# Designing a minibinder for a DUF4406 domain-containing protein

Target sequence: MTDKPLLILIAGPYRSGAGGDPRAMAANLARLEAAAWPVFAAGHLPVIGEWVALPVLRSAGAGPTDPLADRVLYPTADRLLAHCDAVLRLPGDSAGADQDVATARRRGLPVYRDPAEIPRRTPQETA

Starting binder, 90 residues: DDEEELEEEEEELLALLEDEDVQEEYRGPLRLIIRLLRVLAEIAREFVEEFENSENGERAEALVRRVYLRLFRKIKELLRLALEERRRKH

Predicted starting complex, target first:
């Protein structure tokens, strides 16, 4: 389908379901980051909004449960999507990921729900 | 310390990027990495300006270095996995 590399936003739970527990949020982030390899192996470049948003929050003296977090996490994803070609939506309840999907669909971007759905850049495999 | 860590990570990443097998197979996504670095840095600086005044320029650059460090580590991990996959197939 496509021979061009895609910039793909990985979206999924981070704060949702964690109940404010730092270890649960770290586990959610690790699951987001674990999806980076299958995206890269398919010939594309992954990006996760938390890579920017969490350092931004920390520089403002805030954590992910601070009231400020909504003003950083959601707009970061929106700004990244202006540069992305697709979204990979990992399973799990997440208002942020639902918003990312809604934004992607409004912009006409594909939304994948499983890494296997992502078109591989290896034309021999997809021809 | 962050500057020193970033220099080390950048050096290791550059060595991986110069590998001919990496460039042959991953040239496309690797070109996106530079664009992504610019985009992430721009977003980080915009937030620093929104929440702090221009007096915090040094804080913005420190923040950008931390973002770059994390991205370089992740890209390095991806490239190492890619080279392992290539060895296994060869």
């Amino acid at each position: 389908m496509t021979d061009k590399p895609l910039l793909i936003l990985i979206a999924g739970p981070y704060r949702s379901g964690a109940g404010g527990d730092p270890r649960a949020m770290a586990a959610n982030l690790a699951r987001l980051e674990a999806a980076a390899w299958p995206v890269f192996a398919a010939g594309h470049l992954p990006v996760i909004g938390e890579w920017v948003a969490l350092p931004v929050l920390r520089s403002a003296g805030a954590g992910p449960t601070d009231p400020l977090a909504d003003r950083v996490l959601y707009p970061t994803a929106d700004r990244l999507l202006a540069h992305c070609d697709a979204v990979l939506r990992l399973p799990g309840d997440s208002a942020g990921a639902d918003q990312d999907v809604a934004t992607a669909r409004r912009r006409g971007l594909p939304v994948y729900r499983d890494p296997a759905e992502i078109p591989r850049r290896t034309p021999q495999e997809t021809a | 310390d962050d500057e020193e860590e970033l220099e080390e990570e950048e050096e290791e990443l550059l060595a991986l990027l110069e590998d001919e097998d990496v460039q042959e197979e991953y040239r496309g996504p690797l070109r996106l990495i530079i664009r992504l670095l610019r985009v992430l840095a721009e977003i980080a600086r915009e937030f620093v300006e929104e929440f702090e005044n221009s007096e915090n320029g040094e804080r913005a650059e420190a923040l950008v270095r931390r973002v770059y460090l994390r991205l370089f580590r992740k890209i390095k991990e991806l490239l190492r996995l890619a080279l392992e996959e290539r060895r296994r197939k060869h």

Every structure and binding outcome here comes from computation, not from experiment.

## Y26W, E52L and E85F

How does the starting design, our first template, respond to three more hydrophobic side chains? The modelled interaction gets weaker. Binder W26 rests on target F40 as the tyrosine did, and F85 inherits the glutamate's contact with target W37. L52 lies against target S59 and A60, where E52 only grazed S59. These contacts do not explain the loss, and the template stays.

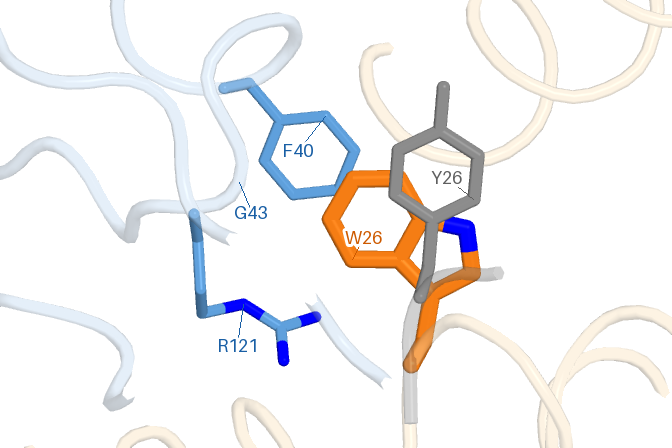
Y26W near target F40, G43 and R121, with the old side chain gray, the new one orange and target residues blue. Here and below, any dashes link polar atoms that lie close in one sampled model; only those that persist from model to model count as bonds in the text.

## I43D, L78A and A82V

What follows from changing one residue in the binder's second helix and two in its third? Predicted binding falls sharply, and the candidate cannot be placed reliably. In the template, I43 touches target V52, R79 and L80, L78 nestles among target A36, W37, F40 and P46, and A82 meets W37. Burying an aspartate or shrinking the leucine could each be costly, but their effects cannot be separated.

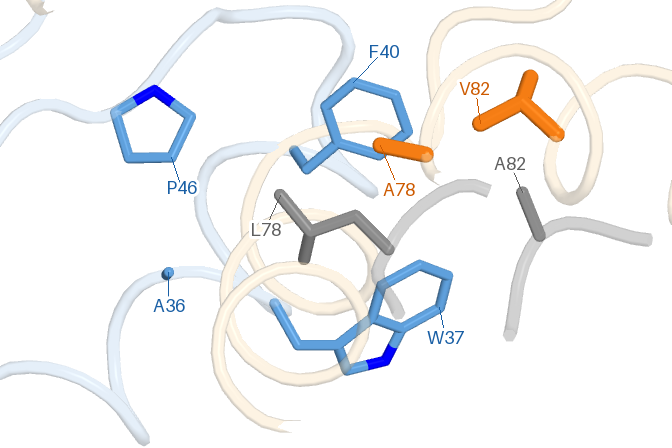
L78A and A82V laid onto the template's pose, with target A36, W37, F40 and P46.

## G28L

Can a leucine stand in for glycine in the second helix? The predicted effect is strongly negative. Binder G28 just brushes target P5, while the leucine candidate has no dependable binding arrangement. Glycine lacks a side chain, so this spot may offer too little room for a bulky one.

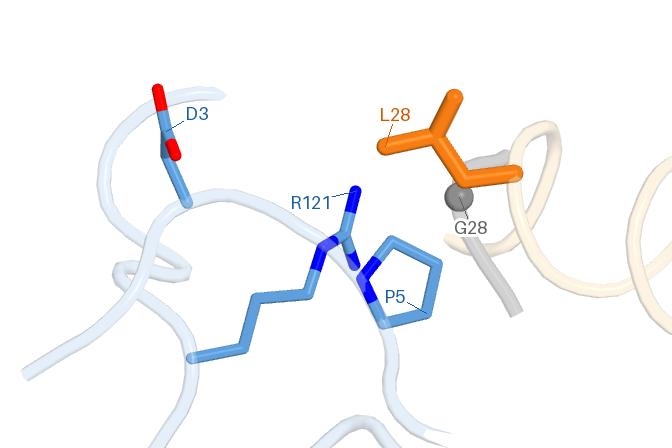
G28L with target D3, P5 and R121.

## K89R

Does it matter which positive residue sits near the binder's C-terminus? Arginine is superior by the score, and this candidate becomes the template. Neither side chain holds a lasting contact with the target. Farther away, binder P29 gains contacts with target F40 and L45, so any benefit seems indirect.

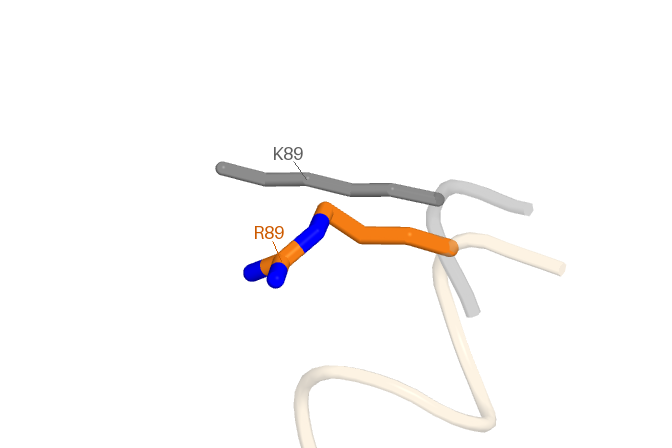
K89R, with no target residue near enough to draw.

## Y26N, L32F and L78I

What happens when a tyrosine and two leucines are replaced together? The modelled interaction gets much weaker, leaving the binder's placement uncertain. Template Y26 leans on target F40, L32 fits against target P5, L6, L7 and L45, and L78 fills the patch around target W37 and F40. Losing a ring, adding bulk or moving a branch point could each spoil these fits, so no single cause stands out.

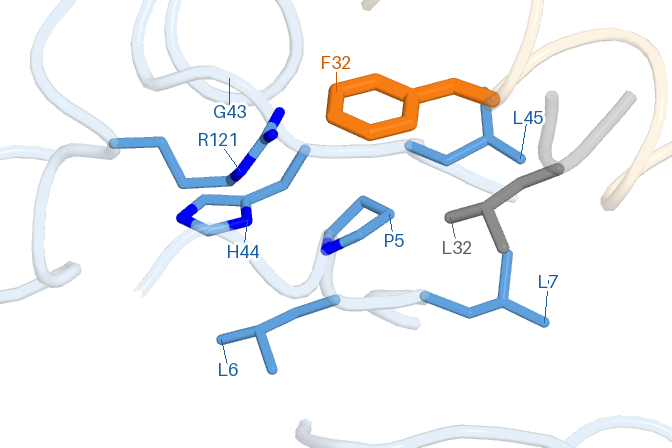
L32F with target P5, L6, L7 and L45 among its neighbours.

## L30Q, F47D and L71M

How do glutamine and aspartate in the second helix fare alongside methionine in the third? They are predicted to diminish binding greatly, and no trustworthy complex emerges. Binder L30 only skims target F40, L71 lies on target W51, and F47 covers target V56, V72 and R79. Putting a charge against those valines is a plausible culprit, though it is not tested alone.

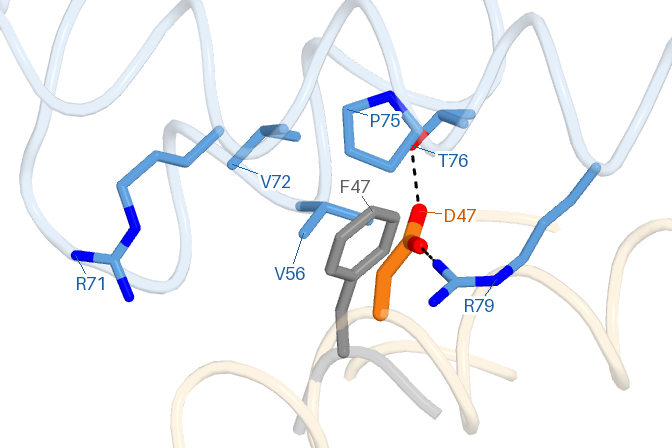
F47D with target V56, V72, T76 and R79 among its neighbours.

## D21E and Y68R

What about a longer acid in the second helix and an arginine in the third? This candidate is inferior by the score. Neither position touches the target consistently, before or after, but binder P29 loses its contact with target L45. The substitutions may affect how the binder's own helices sit together.

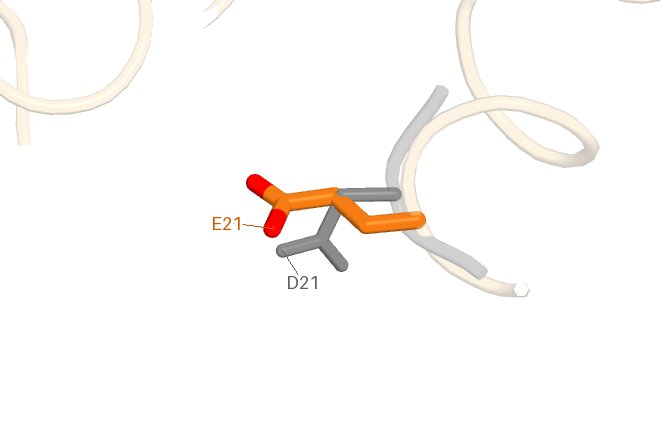
D21E, with the old binder laid onto the new pose and no target residue close enough to show.

## F47L and F51Y

Can two phenylalanines, a helical turn apart, give way to leucine and tyrosine? The predicted effect is heavily negative, and the model finds no convincing placement. Template F47 contacts target V56, V72 and R79, while F51 contacts target L68, R71 and V72. Leucine covers less surface and tyrosine brings a hydroxyl that needs a partner, so either could disturb this largely nonpolar patch.

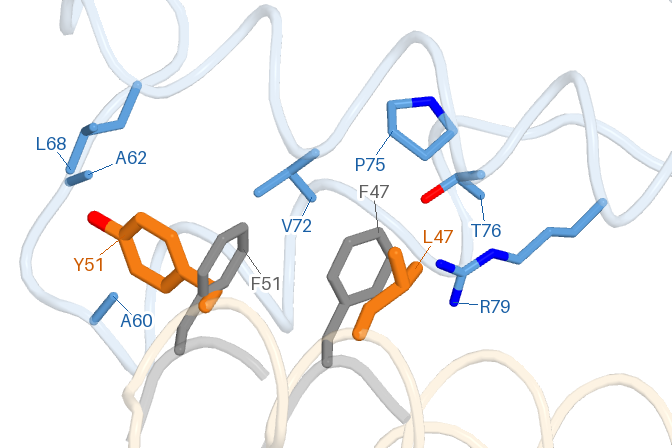
F47L and F51Y near target L68, V72, P75 and R79.

## E25V

What does trading a glutamate for valine do in the second helix? Modelled binding becomes far weaker, with no well-defined complex. Binder E25 makes only glancing contact with target R121, which hardly explains so large a loss. Valine's poorer fit to helices, or the missing negative charge, may contribute.

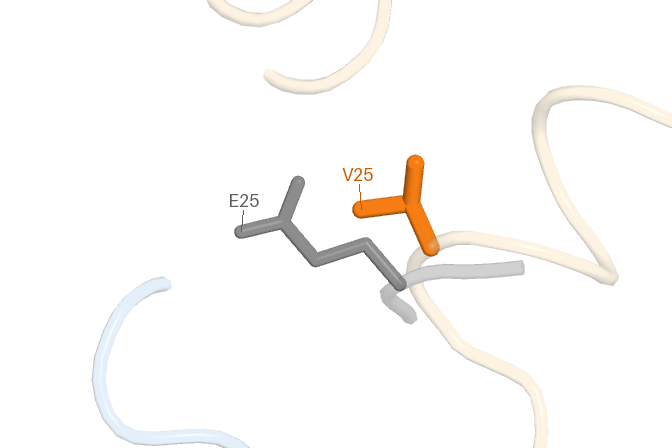
E25V, with no target residue within drawing range.

## P29Q, V39L and L40I

How does the second helix take a glutamine and two aliphatic swaps? The trio is predicted to boost binding and joins K89R in the template. Binder P29 sat against target F40, G43, H44 and L45. Q29 keeps all but L45 and hydrogen-bonds to the backbone of F40 and H44, using an amide that proline lacks.

Binder L39 still meets target H83, and I40 still meets target V52. Elsewhere, binder A82 gains target F40, while binder I43 loses V52. The hydrogen bonds are an appealing explanation, but the credit belongs to the group.

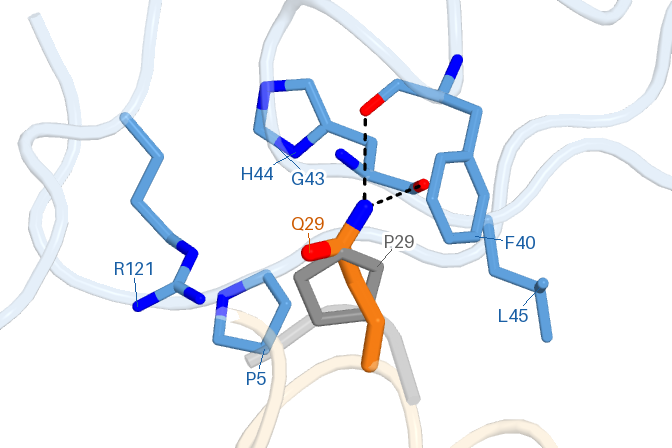
P29Q with target F40, G43, H44 and L45 among its neighbours.

## R66D

What does reversing a charge in the third helix achieve? The modelled interaction gets weaker. Binder R66 sits close to the like-charged target R58, but also packs against R58 and S59 and hydrogen-bonds to S59. D66 trades all this for a salt bridge with R58. Meanwhile, binder R70 leaves target W51 and ends up near R58, and binder F47 loses target T76. The new charge pair apparently does not repay these losses.

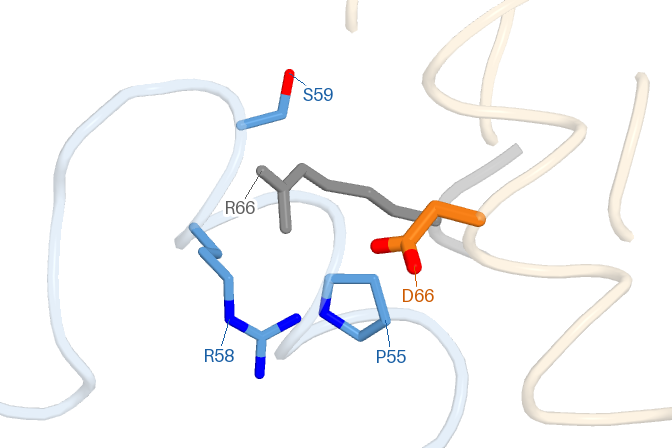
R66D with target P55, R58 and S59.

## L79Q

Can a polar residue of similar size replace this third-helix leucine? The candidate is far inferior by the score. Binder L79 touches target F40 only lightly, and Q79 keeps no regular contact. The whole binder shifts: its L63 leaves target V56 and S59, while its V67 and Y68 move onto target W51. The leucine may help brace the helices in position.

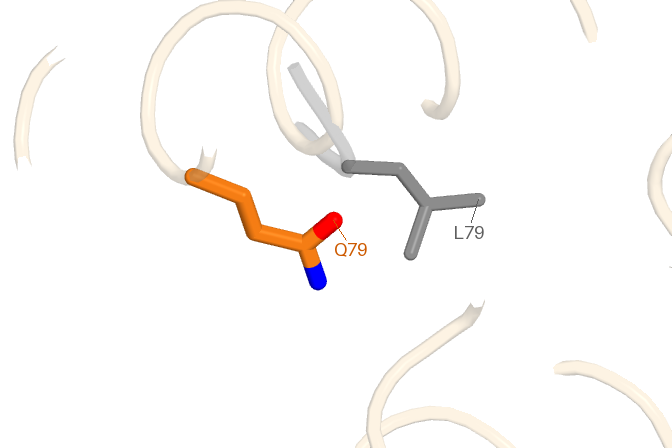
L79Q, with the old binder laid onto the new pose and no target residue near enough to include.

## F51M

How does a flexible hydrophobic side chain compare with an aromatic one here? Methionine is predicted to diminish binding. Binder F51 touches target L68 and V72, whereas M51 keeps L68 and exchanges V72 for A60. Binder L63 also loses target S59. The broad ring probably fills this patch better.

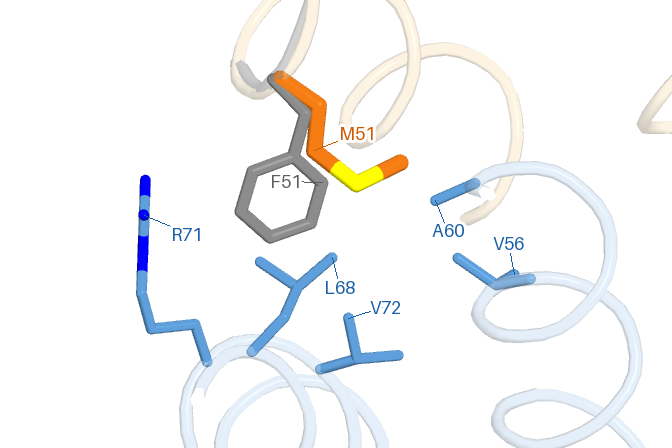
F51M near target A60, L68 and V72.

## E24R and E50Y

What comes of removing two acids from the second helix? Predicted binding is essentially unchanged, so the template stays. Binder R24 grazes target E125, where E24 had no stable partner. Y50 gives up the glutamate's salt bridge with target R79 and merely brushes target R71. That bridge looks dispensable, unless the substitutions offset each other.

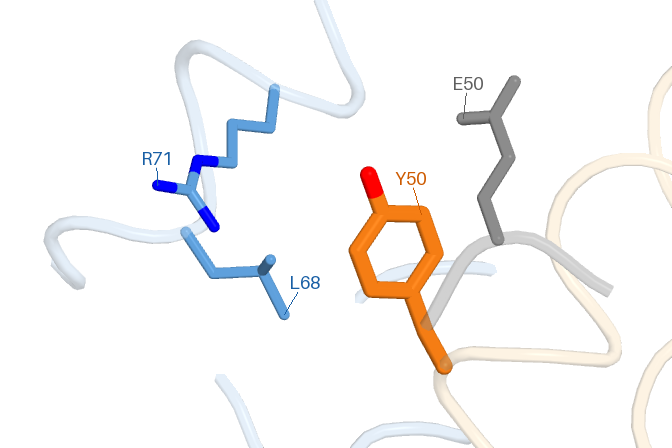
E50Y near target L68 and R71, with the old binder laid onto the new pose.

## E24K, L71V and R86H

And what about lysine at the same position 24, paired with two third-helix substitutions? The predicted effect is neutral, and none is kept. Binder K24 skims target Q124, V71 touches target W51 as faintly as the leucine does in this template, and position 86 stays unengaged. Such marginal contacts seem to leave room for variation.

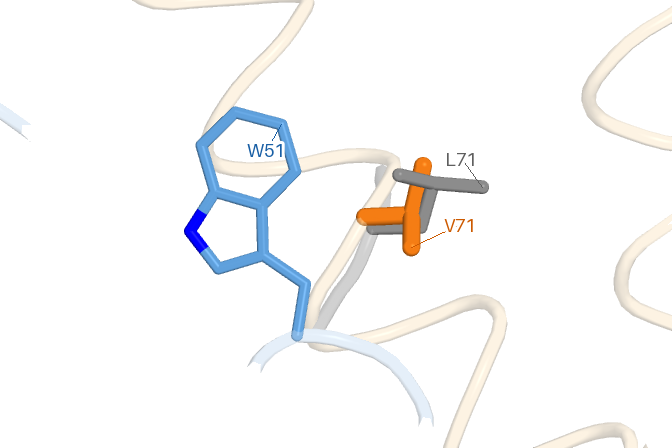
L71V beside target W51.

## R86V

Does a small hydrophobic residue at position 86 make a difference? The candidate ties with the template by the score and is not adopted. Neither arginine nor valine engages the target steadily. Binder L71 gains target W51 as binder L63 loses target S59, with no evident net effect.

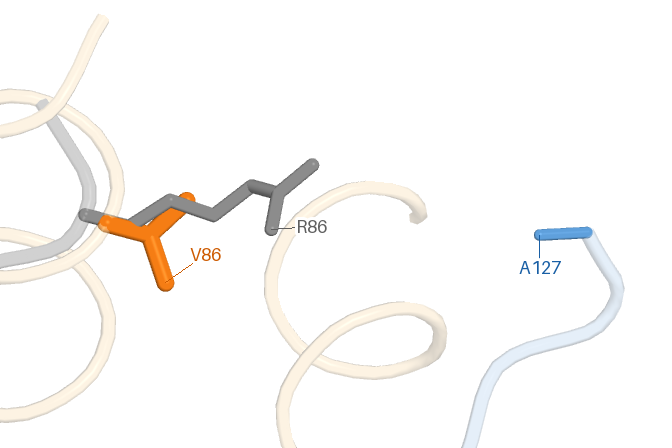
R86V near target A127.

## E3R and I33F

What results from a charge reversal in the first helix and a new ring in the second? The modelled interaction gets stronger, and both enter the template. Binder position 3 has no persistent target contact either way, while F33 lies on target L45 as the isoleucine did. Binder L63, L71 and I75 gain contacts with target P55, W51 and F40 respectively, though binder F47 loses T76 and R70 loses P55. The larger ring may reseat the helices, but E3R could also contribute.

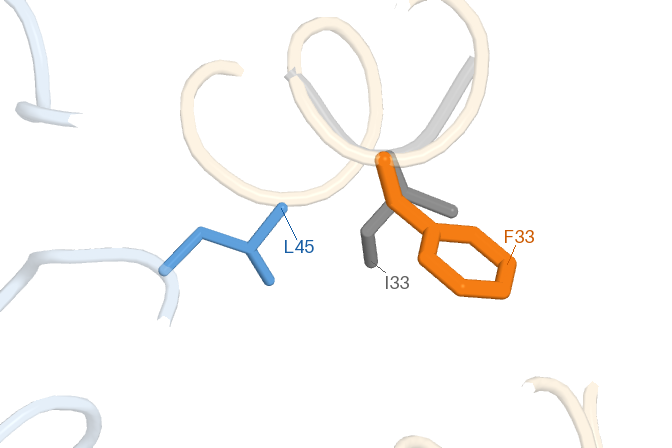
I33F beside target L45.

## R70V and L81F

How do valine and phenylalanine fare along the third helix? Modelled binding stays about level, and the template is retained. Binder V70 meets target W51 as the arginine did, and F81 meets target W37 as the leucine did, while binder L63 loses target P55 and S59. These tryptophans seem to accept more than one side-chain shape.

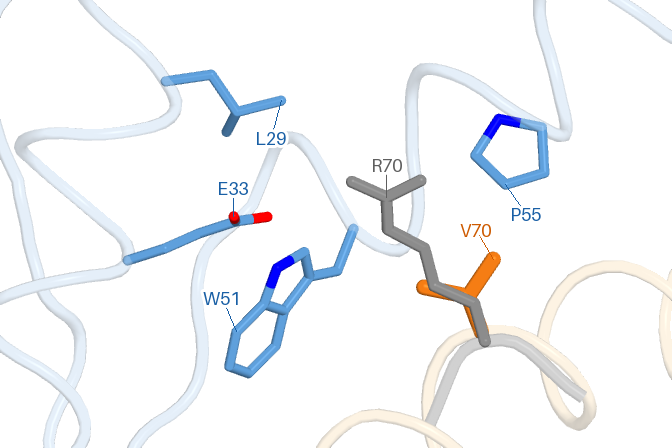
R70V with target L29, E33, W51 and P55.

## The resulting design

The best design carries E3R, P29Q, I33F, V39L, L40I and K89R. It is far superior to the start by the score, and its interface is predicted with confidence.

Final sequence: DDREELEEEEEELLALLEDEDVQEEYRGQLRLFIRLLRLIAEIAREFVEEFENSENGERAEALVRRVYLRLFRKIKELLRLALEERRRRH

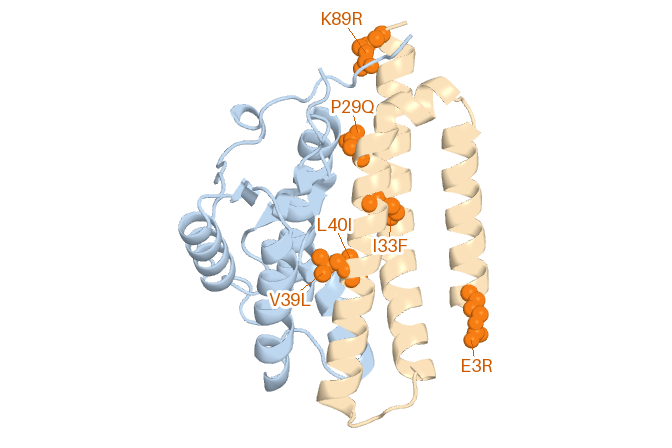
The whole final complex, with the target pale blue, the binder pale orange and side chains that differ from the start as orange spheres.

## What this target wants

The predictions favor a broad hydrophobic face on the binder's second and third helices. Binder L32, F33 and L36 cover the target strands around L7, L45 and V47. Aliphatic residues at binder positions 39, 40 and 43 meet target V52, L80 and H83, and phenylalanines at 47 and 51 cover target V56, L68 and V72. Binder L63 and V67 lie against target P55, while L78 sits between target W37 and F40.

Polar contacts complete the modelled interface. Binder Q29 hydrogen-bonds to the target backbone, and binder E46, E50 and K74 pair with target R79, R71 and E33 respectively. Binder positions 24 and 86 appear permissive.

The predictions argue against leucine at binder position 28, valine at 25, glutamine at 79 and methionine at 51, each tested alone. Candidates that put aspartate at 43 or 47, or replace L78, also fare badly, though always alongside other substitutions. As R66D shows, a new salt bridge need not improve predicted binding when packing and a hydrogen bond are lost with it.